The target is lysozyme from a bacterium, a mostly helical enzyme that breaks down bacterial cell walls; the sequence used here may be one domain of the full protein.

Target sequence: MANLIEKIKEQLYKDEGKVNHAYKDSLGYLTIGVGRLIDKDKGGRLSDSEIDILLDNDVREKYNDLVKAIPWVTTLSEPRLAVLVNMSFQLGVAGLLKFRNTLTLIQQGRYEEASKRMLSSLWARQTPNRAKKYSKQLLTNEWQ

The binder is a nanobody, a single antibody domain that contacts its target mainly through three loops, CDR1 to CDR3. Its residues are numbered sequentially along the chain shown, not by an antibody scheme.

Starting binder sequence: EVQLVESGGGLVQAGGSLRLSCVASGISISRNIMAWYRQPPGNERDWVATIVEDDTFYADSVKGRFTVSRDNAKNTLYLQMNSLEPEDTATYYCWDLYNGIWGQGTLVTVSS

Backbone model:
Amino acid sequence: MANLIEKIKEQLYKDEGKVNHAYKDSLGYLTIGVGRLIDKDKGGRLSDSEIDILLDNDVREKYNDLVKAIPWVTTLSEPRLAVLVNMSFQLGVAGLLKFRNTLTLIQQGRYEEASKRMLSSLWARQTPNRAKKYSKQLLTNEWQ
Amino acid sequence: EVQLVESGGGLVQAGGSLRLSCVASGISISRNIMAWYRQPPGNERDWVATIVEDDTFYADSVKGRFTVSRDNAKNTLYLQMNSLEPEDTATYYCWDLYNGIWGQGTLVTVSS
């Protein structure tokens, strides 16, 4: 069974191609990957389980990039580490690293000062509800 | 059941070496961020080393002496400890960041 599936996949890679971005197929329908229809108007979609796989990969990538850039984040509690991961999801790790003073305060355990500083940023003006949630999570150490 | 089990601790003379192992069961650690921490007697846990994919990071106090690695086929994390000093005396813990799981620890005692 596993060998058959792998052989079929090899044939489909050859016949359909492998495209890492959305494209229109020969009928003009929005498609991705190995002939996967994603055009909503034609009944295309990702399944819930496929979406979860993509999200798991995306979260792991942000955790990895964050820890490579500022390894001390691994000493944070889970709710506080998650604040930084979520910010890096929105801003990229490079964007998060521009919060130098906030990150220094977090490293020092000065969470009240860090949360206030987060709220005074351009990022907080542009996404005020998200910034309020994450600053509260950082301050309280409770999932929001 | 998901478990991390450390081993390889013991009594060693200053200047000696030990290799700690952390065997994972119930999870695969090959794609996870893994770390070693240590708790000296009467003190809080201190970070020692982290491995992320192929990259490794170390506390200043152990750089050049300790090496973290893993063997994906054995689902095992290692800490090679060389040039041990009495200040390295601690219980050593393995940690899986993705699952939030700690091992029970292995004691390392470095005598002068």

All structures and all effects on binding described here were computed, and none was measured in a laboratory.

In the starting model, the binder sat on a helical surface of the target. In CDR1, I33 rested against the target's Y63 and V67, while N32 hydrogen-bonded to R60. R31 hydrogen-bonded to N57 but also lay near R60, which carries the same positive charge. In CDR2, V52 lay against N64, V67 and K68, and F57 covered K68 and P71. Two acidic residues, E53 and D55, formed salt bridges with K68, and E53 also hydrogen-bonded to N64. From the framework, the side chain of Y37 hydrogen-bonded to the backbone of T74. In CDR3, L97 touched L81, and Y98 lay over R60 and Y63 while hydrogen-bonding to N64 and to the backbone of R60.

## Step 1: V to I at position 52

A note on V to I at position 52: the change was predicted to weaken affinity for the target. V52, in CDR2, had been in contact with the target's N64, V67 and K68. With isoleucine there, the model no longer placed the binder with confidence, so no new contacts can be read. Isoleucine is as oily as valine but one carbon larger, so the likeliest reason is limited room. The starting design remained the best design so far.

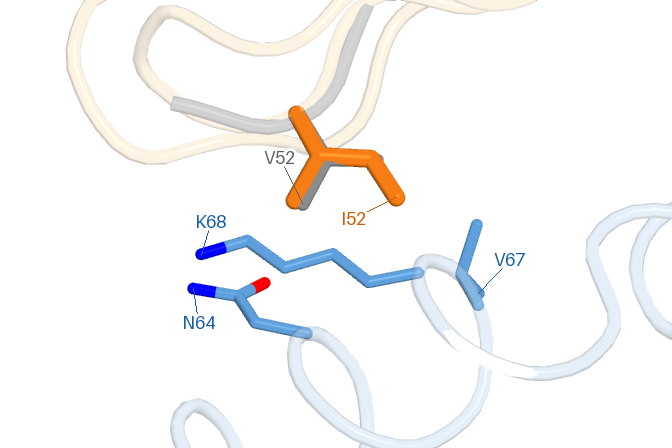
V to I at position 52, laid onto the earlier design's pose near target residues N64, V67 and K68, with the old side chain in gray, the new one in orange and the target in blue. In every panel, a dashed line is a polar contact in that particular model; only those that persist from model to model count as bonds in the text.

## Step 2: I to M at position 33

Benchmarked against the best design so far, the variant with I to M at position 33 ranked lower for predicted binding. I33, in CDR1, had rested on the target's Y63 and V67, a partly aromatic, partly aliphatic patch. The methionine variant gave no reliable placement. Both side chains are nonpolar and similar in size, so simple chemistry does not explain the drop. The change was not kept.

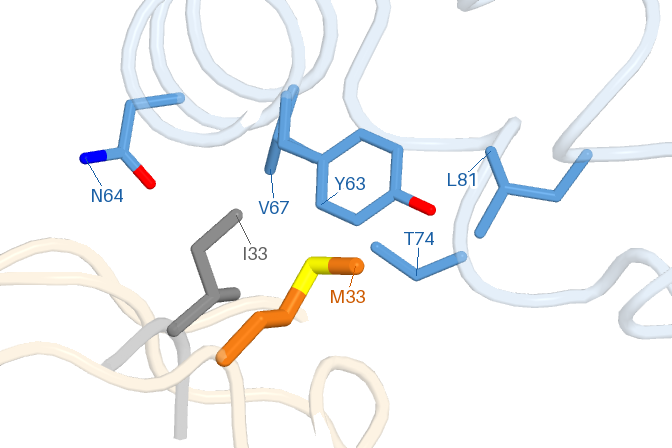
I to M at position 33, shown with target residues Y63, N64, V67, T74 and L81.

## Step 3: T to I at position 50

Per the model, T to I at position 50 probably boosted affinity for the target. T50, at the start of CDR2, had made only marginal contact with the target's V67 and T74. Isoleucine in its place settled firmly against T74. It is larger and more oily than threonine, which probably let it bury more surface at a spot the smaller residue had underused. The change was carried forward, so the best design so far now had I50.

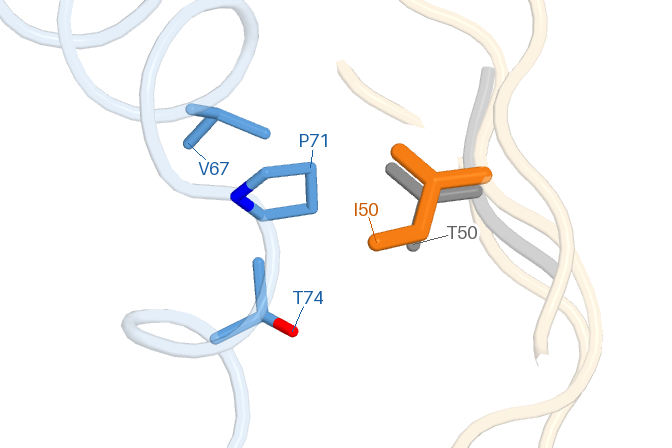
T to I at position 50, shown with target residues V67, P71 and T74.

## Step 4: I to M at position 33, with I50 present

I to M at position 33 rendered the binder more potent at binding the target, by prediction. This was the same change as in step 2, now made alongside I50. Before and after it, residue 33 touched the target's Y63, N64 and V67. The listed difference was elsewhere: I50 now also reached V67. The gain may reflect that added nonpolar contact. The two results at position 33 suggest that the value of methionine there depended on its surroundings. M33 joined I50 in the best design so far.

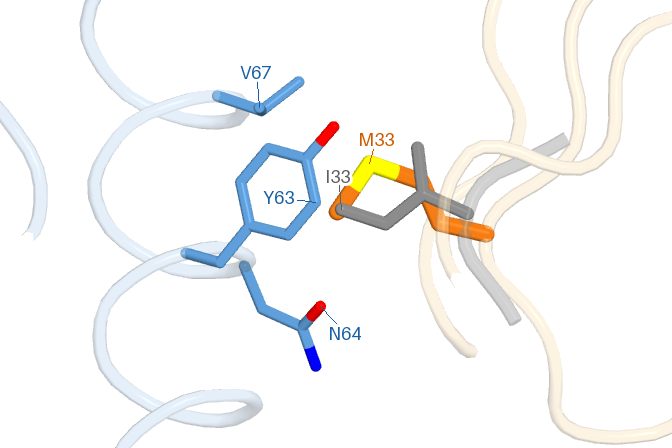
I to M at position 33 in the design with I50, shown with target residues Y63, N64 and V67.

## Step 5: E to N at position 53

In simulations of the complex with the target, the variant with E to N at position 53 was predicted to bind less favorably than the best design so far. E53, in CDR2, had formed a salt bridge with the target's K68. Asparagine made only slight contact with N64, and M33 lost its own contact with N64. D55 gained contact with K68, but this did not make up the difference. Asparagine is polar but uncharged, so losing the negative charge opposite a lysine is the probable cause. E53 was retained.

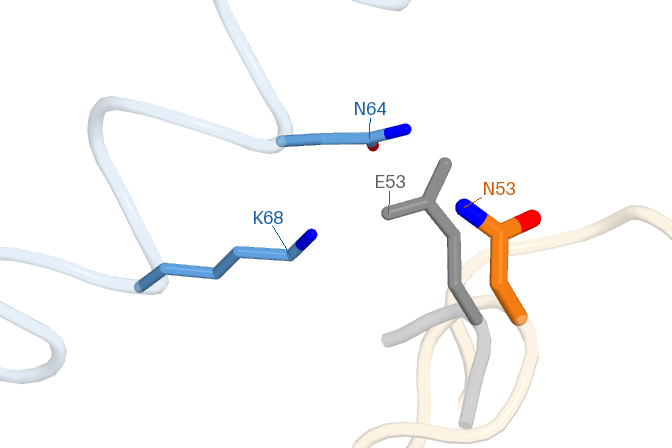
E to N at position 53, shown with target residues N64 and K68.

## Step 6: M to Y at position 33

Carrying M to Y at position 33, the complex with the target appeared far less stable than the best design so far, by prediction. M33 had been touching the target's Y63, N64 and V67. With tyrosine, the model could not settle on a trustworthy arrangement. Tyrosine is bulkier and more rigid than methionine, and it probably did not fit the space that the flexible chain had filled. The best design so far kept M33.

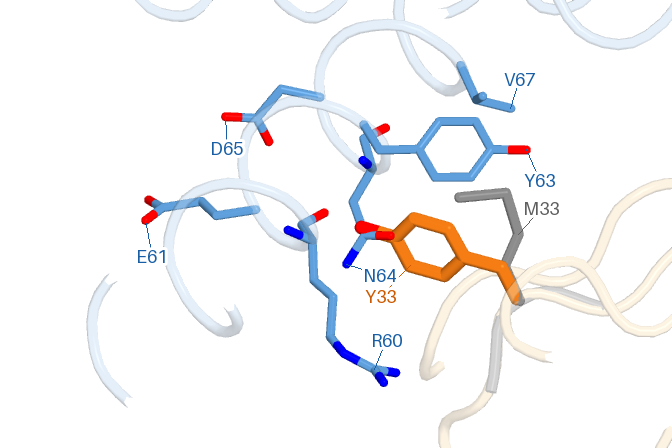
M to Y at position 33, laid onto the earlier design's pose near target residues R60, E61, Y63, N64, D65 and V67.

## Step 7: V to P at position 52

A note on V to P at position 52: the change was predicted to weaken affinity for the target by a wide margin. In the best design so far, V52 lay against the target's N64 and K68. The proline variant had no dependable pose. Proline restricts the backbone, and this may have disturbed the shape of CDR2, which also holds I50, E53, D55 and F57. V52 stayed.

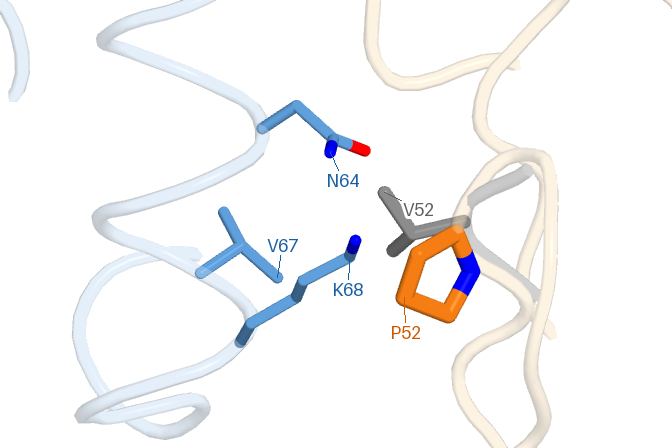
V to P at position 52, shown with target residues N64, V67 and K68.

## Step 8: V to G at position 52

Benchmarked against the best design so far, the variant with V to G at position 52 ranked far lower for predicted binding. The same valine, in contact with the target's N64 and K68, was replaced by a residue with no side chain. Again the model offered no placement it could stand behind. Glycine removes the nonpolar surface and also loosens the backbone; either could be responsible, and the result does not separate them. The change was dropped.

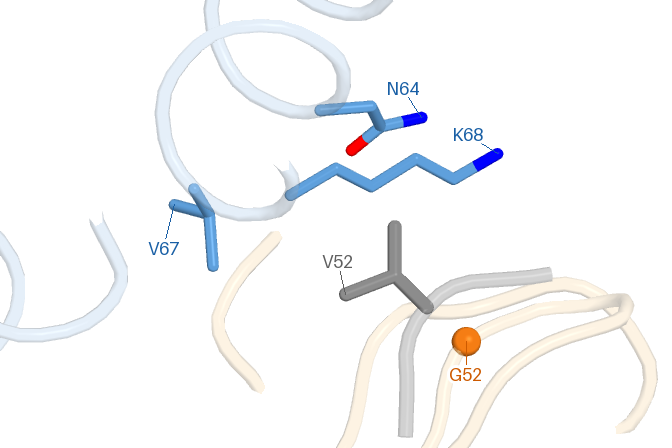
V to G at position 52, shown with target residues N64, V67 and K68.

## Step 9: Y to Q at position 98

Per the model, Y to Q at position 98 probably lowered affinity for the target, and by a large amount. Y98, in CDR3, had covered the target's R60, Y63 and N64 and hydrogen-bonded to N64. With glutamine, no confident arrangement emerged. Glutamine can still hydrogen-bond, but it has no aromatic ring to lay against the arginine and tyrosine, which is the likely loss. Y98 was kept.

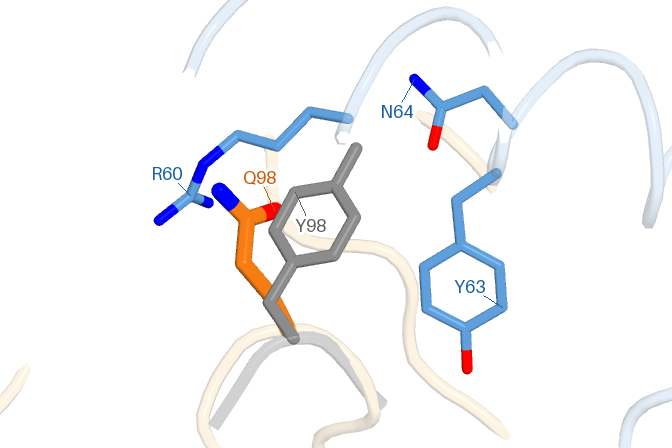
Y to Q at position 98, laid onto the earlier design's pose near target residues R60, Y63 and N64.

## Step 10: M to W at position 33

M to W at position 33 rendered the binder far less potent at binding the target, by prediction. M33 was still in contact with the target's Y63, N64 and V67, and the tryptophan variant could not be placed reliably. Tryptophan is the largest side chain, so crowding is again the plausible reason, as it was for tyrosine here. M33 remained in the best design so far.

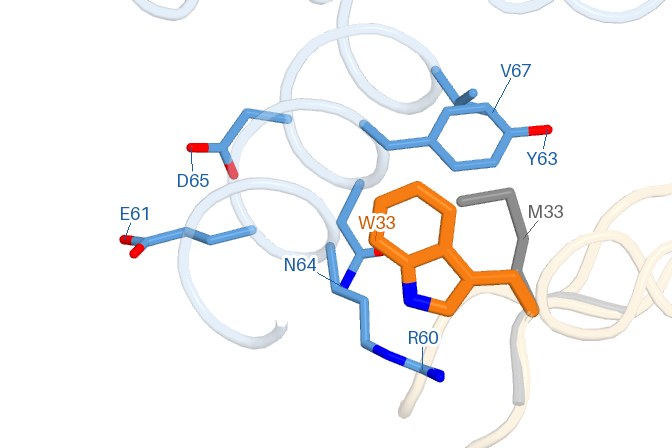
M to W at position 33, laid onto the earlier design's pose near target residues R60, E61, Y63, N64, D65 and V67.

## Step 11: W to G at position 95

In simulations of the complex with the target, the variant with W to G at position 95 was predicted to bind more favorably than the best design so far. W95, at the start of CDR3, had only grazed the target's T74, and glycine made no lasting contact at all. Meanwhile W47, a framework residue of the binder, gained contact with the target's T75. Removing a bulky side chain that contributed little may have eased the fit nearby, but the contacts alone do not establish this. G95 was carried forward with I50 and M33.

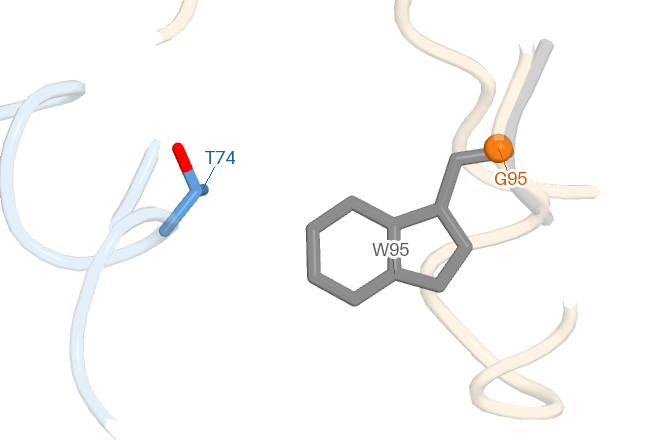
W to G at position 95, shown with target residue T74.

## Step 12: D to Y at position 55

Carrying D to Y at position 55, the complex with the target appeared less stable than the best design so far, by prediction. D55, in CDR2, had formed a salt bridge with the target's K68. Tyrosine still lay against K68 but could not supply the negative charge, which probably accounts for the drop. E53 gained a hydrogen bond to N64, while I50 lost its contact with P71. D55 was retained.

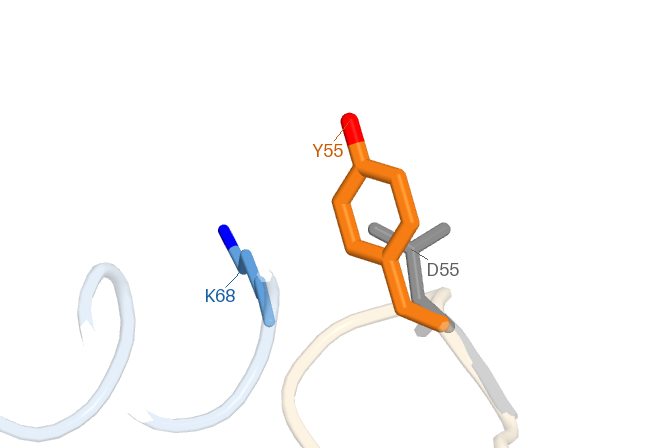
D to Y at position 55, shown with target residue K68.

## Step 13: F to I at position 57

A note on F to I at position 57: the change was predicted to leave affinity for the target about as it was. F57, at the end of CDR2, had covered the target's K68 and P71, and isoleucine touched the same two residues. E53 gained contact with N64, while M33 lost contact with N64 and W47 with T75. Both side chains are large and nonpolar, so either could probably cover this patch. With no clear advantage, the change was not carried forward.

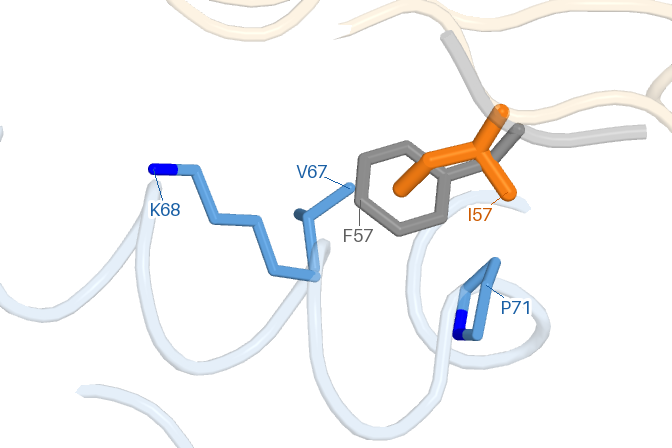
F to I at position 57, shown with target residues V67, K68 and P71.

## Step 14: I to L at position 50

Benchmarked against the best design so far, the variant with I to L at position 50 ranked about equally for predicted binding. I50 had touched the target's V67, P71 and T74; leucine kept P71 and T74 but not V67. E53 gained contact with N64, and F57 lost P71. Leucine and isoleucine are equal in size and similarly oily, which fits the near tie. The best design so far kept I50.

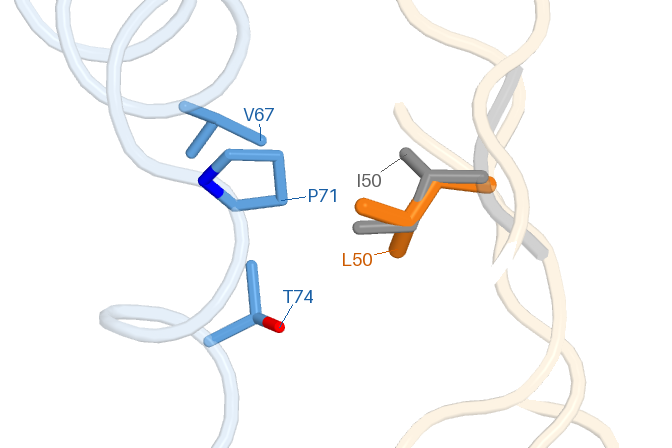
I to L at position 50, shown with target residues V67, P71 and T74.

## Step 15: Y to F at position 98

Per the model, Y to F at position 98 probably lowered affinity for the target. Phenylalanine kept the aromatic ring and its contacts with the target's R60, Y63 and N64, but the hydrogen bond to N64 was gone. I50 also lost contact with P71. Phenylalanine differs from tyrosine only in lacking the hydroxyl group, so the missing hydrogen bond is the likely reason. Y98 stayed in place.

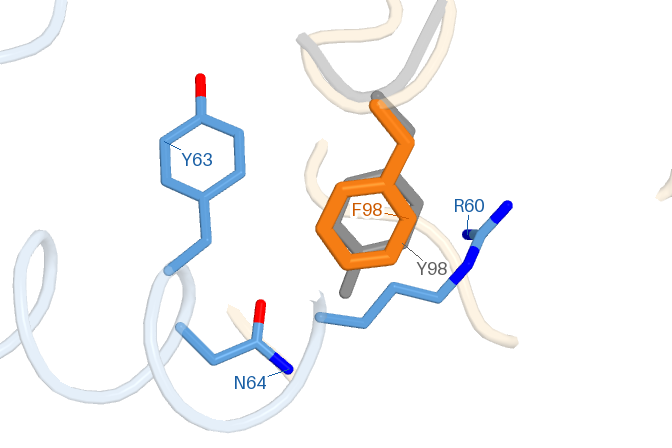
Y to F at position 98, shown with target residues R60, Y63 and N64.

## The final design

The overall best was the design from step 11, which carried T to I at position 50, I to M at position 33 and W to G at position 95. It was predicted to bind far better than the starting design, and its modelled interface was confident.

Final binder sequence: EVQLVESGGGLVQAGGSLRLSCVASGISISRNMMAWYRQPPGNERDWVAIIVEDDTFYADSVKGRFTVSRDNAKNTLYLQMNSLEPEDTATYYCGDLYNGIWGQGTLVTVSS

In this model, M33 touched the target's Y63, N64 and V67, and I50 touched V67, P71 and T74. V52 lay against N64 and K68, F57 covered K68 and P71, and E53 and D55 both formed salt bridges with K68. Y98 covered R60, Y63 and N64 and hydrogen-bonded to N64. The backbone of L97 hydrogen-bonded to Y63, while Y37 and W47 contacted the stretch from P71 to T75.

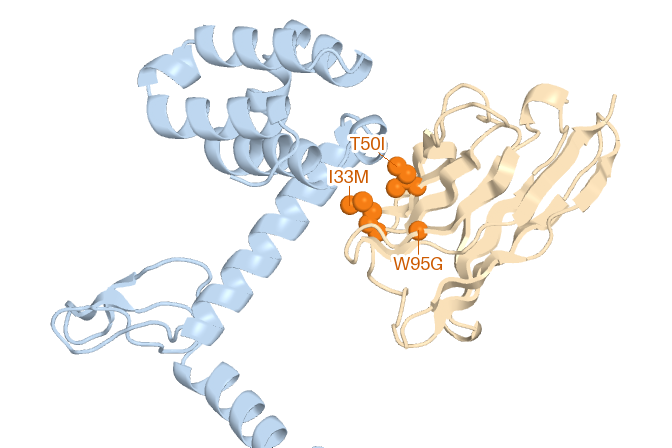
The whole final complex, with the target in pale blue, the binder in pale orange and the side chains that differ from the start as orange spheres.

## What this target wants from a binder

The predictions favor a binder that matches a mixed surface: nonpolar around V67, P71 and T74, positively charged at K68, and partly aromatic near Y63.

At position 50, a medium-sized oily side chain is favored; isoleucine improved on threonine in the predictions, and leucine did about as well. At position 33, methionine is favored once I50 is present, though it ranked lower without it, and the bulky rings of tyrosine and tryptophan are best avoided. Position 52 favors valine over everything tried: isoleucine, proline and glycine all ranked lower, although isoleucine was tried only in the starting design.

Opposite K68, positions 53 and 55 favor acidic residues, since an uncharged replacement at either one cost predicted affinity. Position 57 favors a nonpolar side chain, and phenylalanine and isoleucine served about equally. Position 98 favors tyrosine, whose ring and hydroxyl both appear to matter: losing the hydroxyl lowered predicted affinity, and replacing the whole side chain with glutamine lowered it far more. At position 95, glycine was favored over a tryptophan that made little contact, though no other small residue was tried and the cause remains uncertain.